# Tuning a minibinder against a YbaK/EbsC family protein

Our starting design was a 65-residue minibinder, modelled with two helices resting against a mostly helical patch of its target, a YbaK/EbsC family protein from Edaphovirga cremea.

Target sequence: MNNDSVHTKIRNLLDLHDIKYQTLHHESVGKSDEVAKARGTRLEQGAKALLCFNGEKYLLAILPANKKLDFKALAAATGGKRVSLADRGKTEEITGCVIGSIPPFTFNPCIELVVDPSILELDEIAFNAGRLDCSIVMKRIDYEKIIRKSGTRLLPITKESHDERGENGTPA

Starting design: NNLGEEGRKAATEELKEELVQIGIKFFRAAREEIKKIGSPVLRDQAEKAHTAMIFAFPEFLDNLQ

The binder's first helix lay along the target's Asp15, Leu16 and Asp18. Its second reached from the target's Lys149, across a hydrophobic stretch including Leu13, Leu16 and Phe107, to Lys9 and Ser5.

Every structure and every effect on binding here was computed, not measured. Each mutant changed one binder residue in the parent, meaning the best design so far, and a mutation was carried forward only if it improved on that parent.

## 1. Aspartate 62 to glutamate

On the second helix, Asp62 hydrogen-bonded to the target's Ser5 and lay against Lys9, forming a salt bridge. The mutant's predicted grip was no tighter or looser than before. Glutamate kept both polar links, though not the packing, and the binder's Ile54 picked up the target's Leu13. Either acid apparently served.

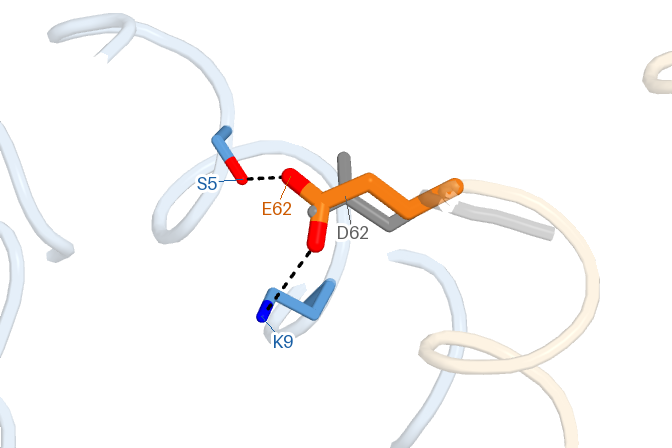
Aspartate 62 to glutamate beside Ser5 and Lys9, with the old side chain gray, the new one orange and target residues blue. Only one of the repeated predictions is pictured each time, with dashes for its possible hydrogen bonds; the description keeps to bonds found in a majority of the models.

## 2. Arginine 28 to glutamine

Arg28, on the first helix, formed a salt bridge with the target's Asp18. The change was predicted to hurt binding. Shorter and uncharged, glutamine only grazed Asp18, suggesting that the charge pair mattered.

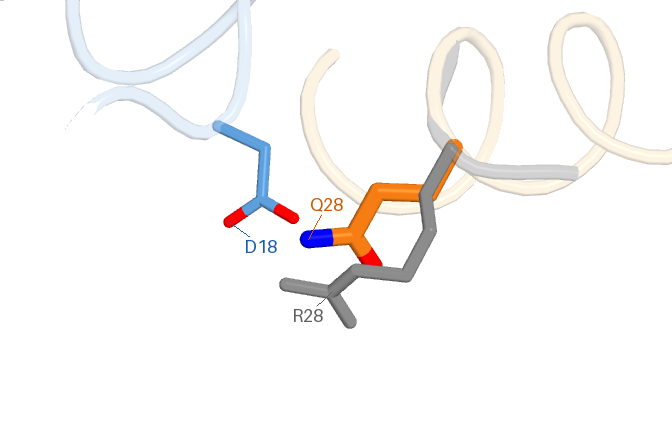
Arginine 28 to glutamine, with the target's Asp18.

## 3. Isoleucine 24 to leucine

Ile24, a turn earlier, packed against the target's Asp15 and Leu16. Compared with the parent, this mutant showed a large loss of predicted affinity. Yet leucine touched the same residues, so the contacts did not explain it. Perhaps the fit depended on isoleucine branching close to the backbone.

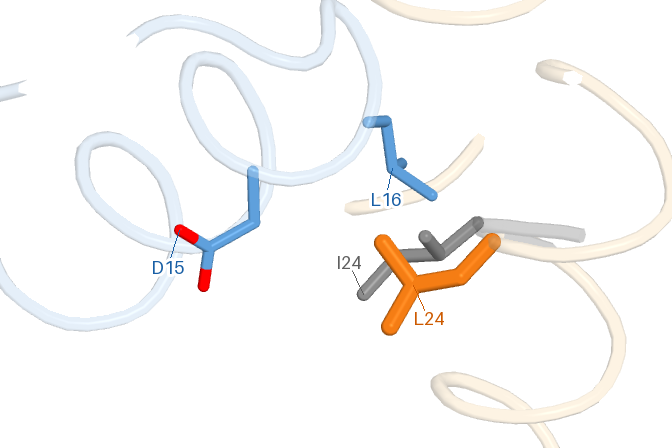
Isoleucine 24 to leucine, with the target's Asp15 and Leu16.

## 4. Lysine 48 to glutamate

Lys48, on the second helix, lay against the target's Lys149. Honestly, the mutant looked like a step backward in the prediction. You might have expected a salt bridge, but glutamate hardly reached Lys149. Packing along that lysine probably counted for more than opposite charge.

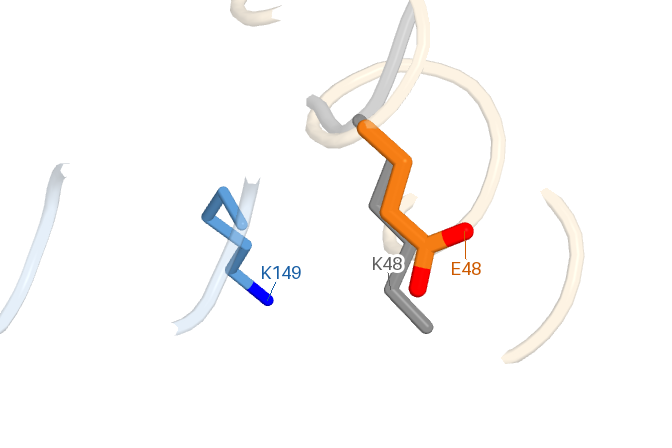
Lysine 48 to glutamate, with the target's Lys149.

## 5. Phenylalanine 55 to arginine

Phe55, also on the second helix, nestled among the target's Leu13, Phe105, Phe107 and Ile146. The mutant's modelled grip was far looser. Arginine gave up that packing for a hydrogen bond to the backbone of the target's Thr106. This greasy pocket was likely a poor home for a charge.

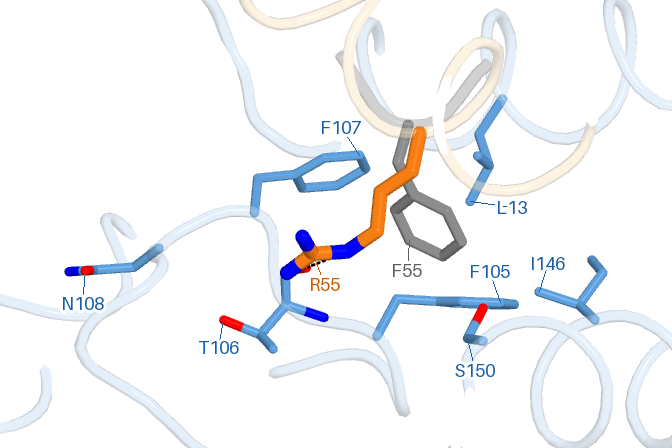
Arginine replacing phenylalanine 55, near target residues including Leu13, Phe105, Thr106, Phe107 and Ile146.

## 6. Glutamate 59 to aspartate

One turn along, Glu59 made a salt bridge with the target's Lys9. This change hurt predicted binding. The bridge survived, leaving no obvious cause among the contacts. Possibly the shorter side chain held its charge less comfortably near the target's Phe107.

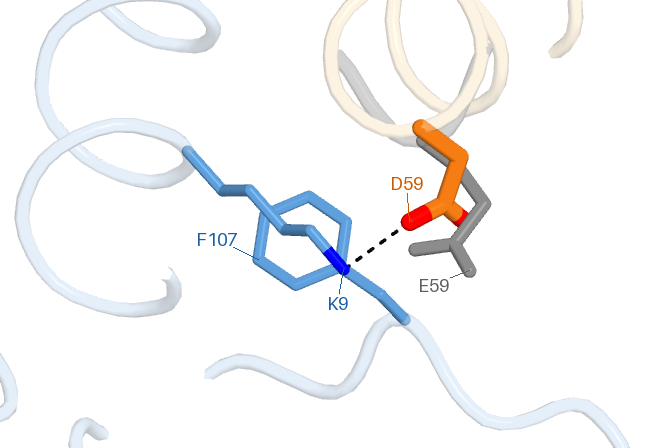
Glutamate 59 to aspartate, with the target's Lys9 and Phe107.

## 7. Arginine 31 to lysine

Arg31, on the first helix, only skimmed the target's Leu16, His17 and Asp18. Relative to the parent, the mutant lost computed affinity. Lysine brushed His17 alone. Such faint contacts explained little, although arginine's longer reach and broad hydrogen-bonding tip may have mattered.

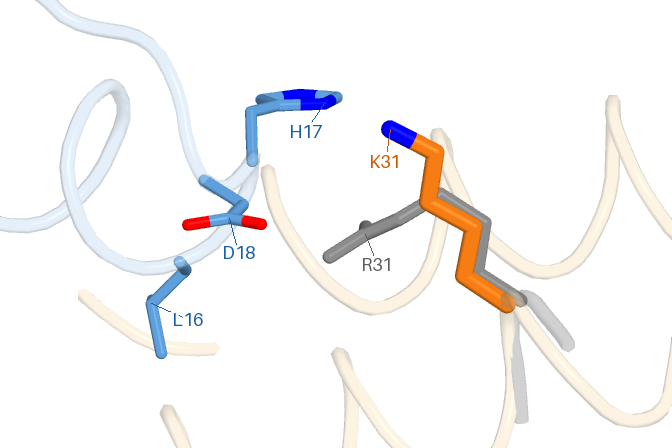
Arginine 31 to lysine, with the target's Leu16, His17 and Asp18.

## 8. Isoleucine 24 to alanine

Back at Ile24, the parent's side chain rested on the target's Asp15 and Leu16. Frankly, the prediction made this mutant look like a long step backward. Alanine scarcely met either residue. The binder's Val20 gained the target's Asn12, while its Thr51 lost His17. Taken with leucine, this suggested that both bulk and shape mattered here.

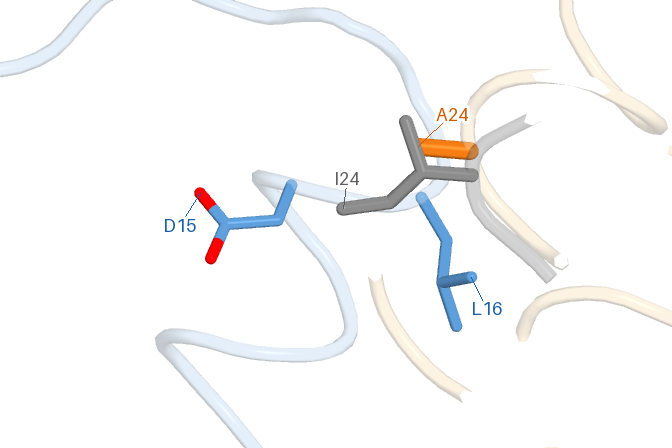
Isoleucine 24 to alanine, with the target's Asp15 and Leu16.

## 9. Glutamate 59 to isoleucine

Glu59 was still paired with the target's Lys9. The mutant's predicted grip was tighter, and it became the parent. Isoleucine traded the salt bridge for packing against the target's Phe107. Covering that ring was probably worth more than a charge pair, especially as the binder's Asp62 already served Lys9.

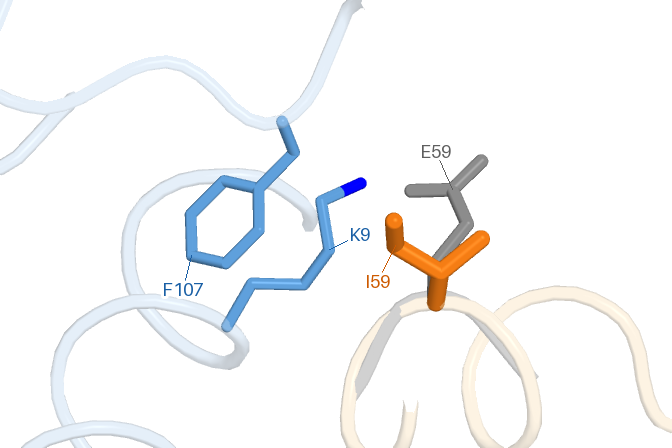
Glutamate 59 to isoleucine, with the target's Lys9 and Phe107.

## 10. Valine 41 to isoleucine

Val41, on the second helix, had no consistent contact with the target. The change was computed to be neutral for binding. Isoleucine stayed out of reach too, so its extra carbon presumably had nothing to offer the interface.

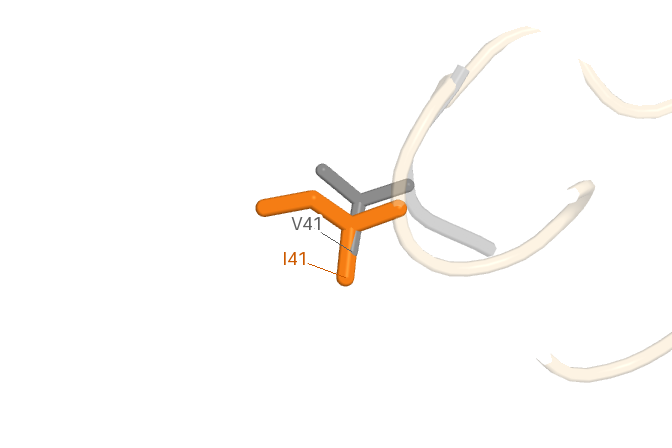
Valine 41 to isoleucine, with no target residue near enough to draw.

## 11. Arginine 31 to tyrosine

In this parent, Arg31 hydrogen-bonded to the backbone of the target's Leu16 and His17 and formed a salt bridge with Asp18. Against the parent, the mutant showed a steep drop in predicted affinity. Tyrosine lost those links and merely grazed the target's Lys149, whose salt bridge with the binder's Asp44 also vanished. Since lysine had fallen short too, the site seemed to favor arginine's combination of charge and hydrogen-bond donors.

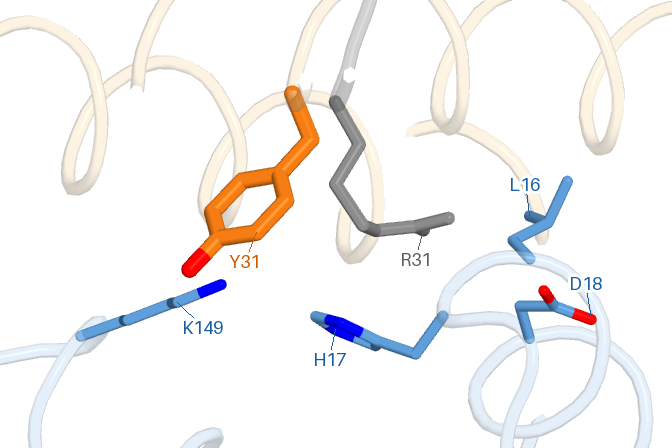
Arginine 31 to tyrosine, with the target's Leu16, His17, Asp18 and Lys149.

## 12. Phenylalanine 55 to tyrosine

Phe55 occupied the pocket formed by the target's Leu13, Phe105, Phe107 and Ile146. Honestly, this mutant looked like a wash in the model. Tyrosine let go of Phe105 but kept the rest. The pocket apparently tolerated a hydroxyl on an uncharged ring.

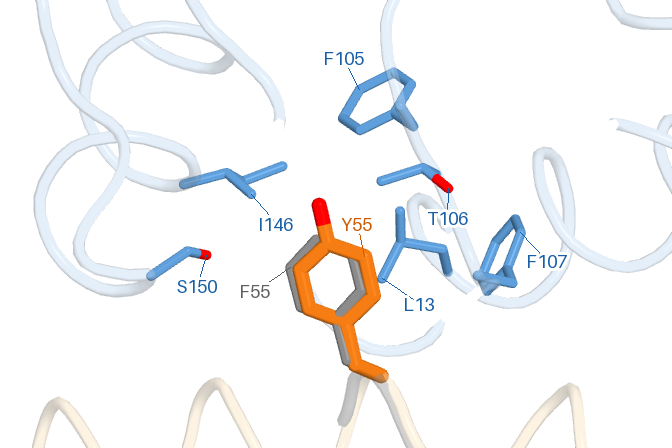
Tyrosine replacing phenylalanine 55, near target residues including Leu13, Phe105, Phe107 and Ile146.

## 13. Proline 58 to valine

Pro58, within the second helix, packed against the target's Lys9, Asn12, Leu16 and Phe107. The mutant's computed grip was tighter, so it became the parent, now carrying Ile59 and Val58. Valine exchanged Leu16 for Leu13 and kept the other partners. Elsewhere, the binder's Arg31 lost its hydrogen bonds to the target backbone, and Thr51 stopped packing on the target's His17. Valine may have fitted the hydrophobic surface better, or steadied the helix by restoring the backbone hydrogen-bond donor that proline lacks.

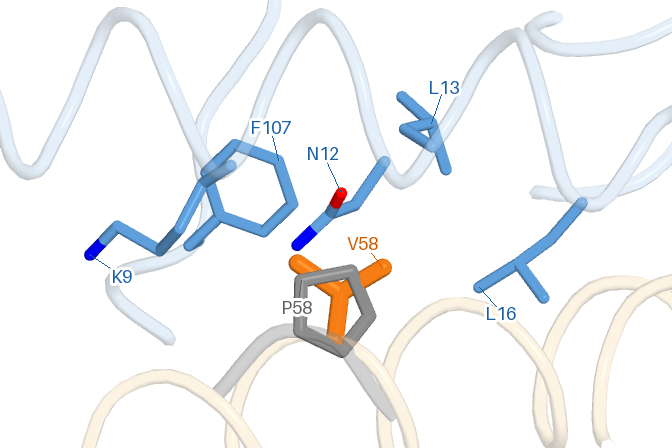
Proline 58 to valine, with the target's Lys9, Asn12, Leu13, Leu16 and Phe107.

## 14. Asparagine 2 to phenylalanine

Asn2, at the start of the first helix, made no lasting contact with the target. The change was neutral for predicted binding. Phenylalanine found no partner either, presumably being too far from the interface.

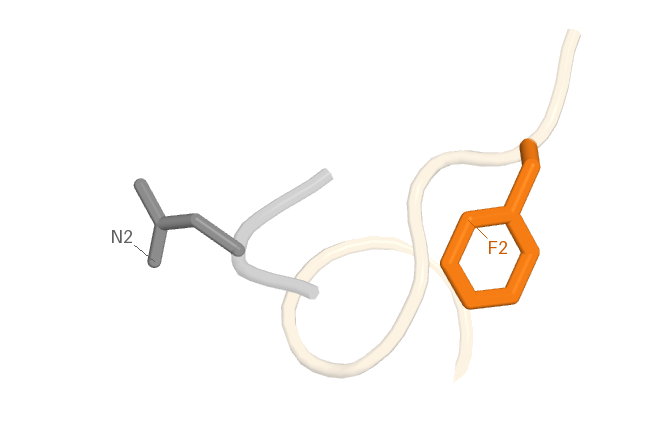
Asparagine 2 to phenylalanine, with the old binder overlaid on the new pose and no target residue within drawing range.

## 15. Lysine 48 to tyrosine

Lys48 still leaned on the target's Lys149. Compared with the parent, the mutant showed essentially no change in modelled affinity. Tyrosine kept that packing and added a hydrogen bond to the backbone of the target's Arg148. Set beside glutamate, this suggested that lying against Lys149 mattered and positive charge was optional.

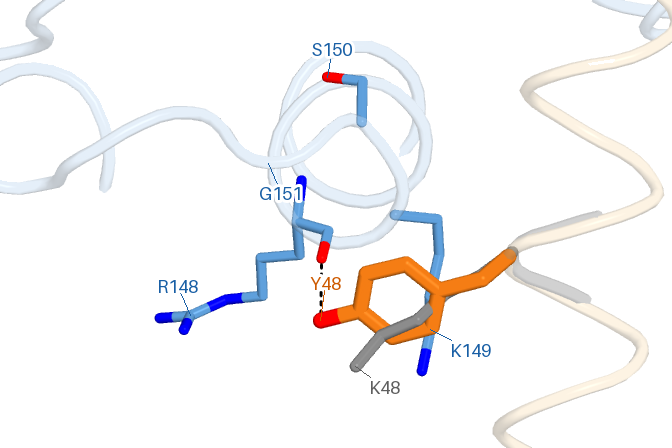
Lysine 48 to tyrosine, with the target's Arg148, Lys149, Ser150 and Gly151.

## 16. Phenylalanine 27 to leucine

Phe27, on the first helix, pressed against the target's Leu16. In the prediction, this mutant honestly looked like a step backward. Leucine only brushed Leu16, and the binder's Ile24 lost the target's Asp15, although Arg31 regained a hydrogen bond to the Leu16 backbone. The larger ring was probably needed to span the gap.

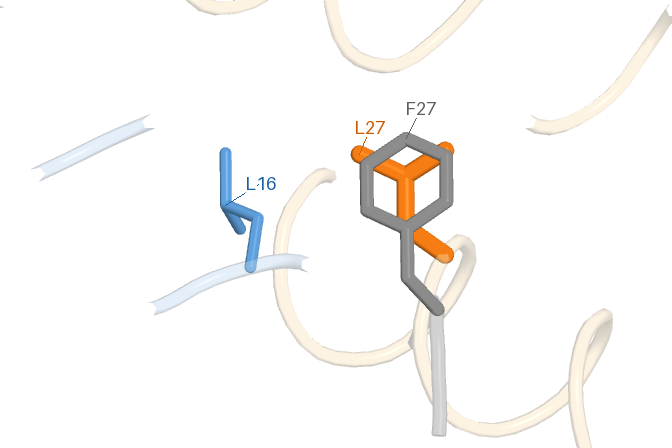
Phenylalanine 27 to leucine, with the target's Leu16.

## 17. Phenylalanine 55 to methionine

In this parent, Phe55 touched the target's Leu13, Phe107 and Ile146. The mutant's predicted grip was about the same. Methionine packed only on Phe107, while the binder's Thr51 settled back against the target's His17. An uncharged, hydrophobic side chain seemed sufficient, even without a ring.

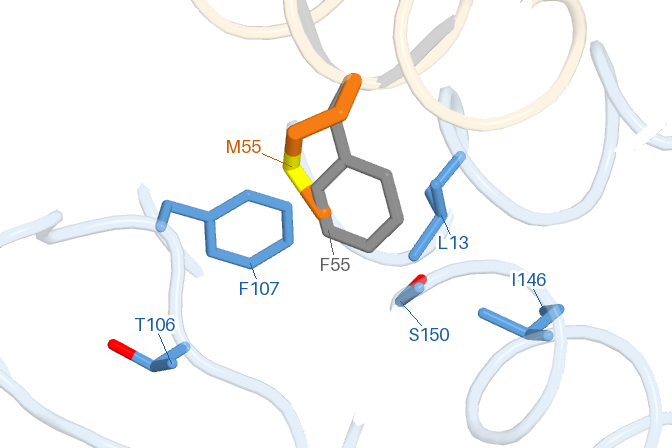
Methionine replacing phenylalanine 55, near target residues including Leu13, Phe107 and Ile146.

## What the predictions favored

The best design carried two mutations, glutamate 59 to isoleucine and proline 58 to valine. It had a confidently modelled interface and was predicted to bind far better than the start.

Final design: NNLGEEGRKAATEELKEELVQIGIKFFRAAREEIKKIGSPVLRDQAEKAHTAMIFAFVIFLDNLQ

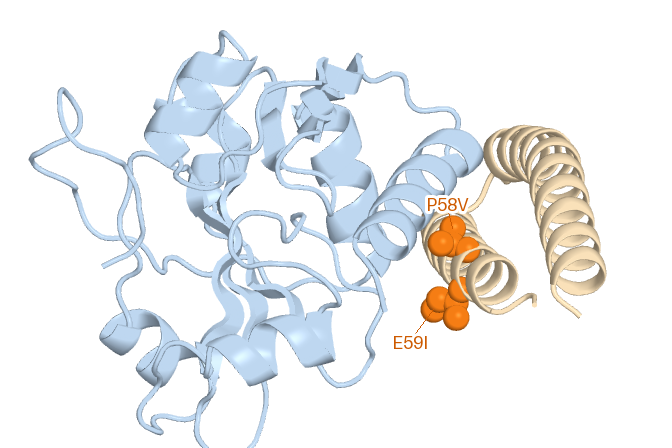
The final complex, with the target pale blue, the binder pale orange and the mutated side chains as orange spheres.

The predictions favored a hydrophobic center. On the binder, that meant Val58 and Ile59 against the target's Phe107, with phenylalanine, tyrosine or methionine at 55. The target's Leu16 was best covered by the binder's Ile24 and Phe27, alongside the untested Ile54 and Phe57.

Around that center, they favored binder arginines at 28 and 31 facing the target's Asp18, and either acid at 62 for the target's Ser5 and Lys9. Binder position 48 needed a side chain able to lie along the target's Lys149, which also formed salt bridges with the binder's untested Asp44 and Glu47.

The things to avoid, on these predictions, were arginine in the pocket at 55, proline at 58, acids at 48 or 59, replacing either arginine, and shrinking or reshaping the side chains at 24 and 27. The mutations away from the interface, at 2 and 41, bought nothing.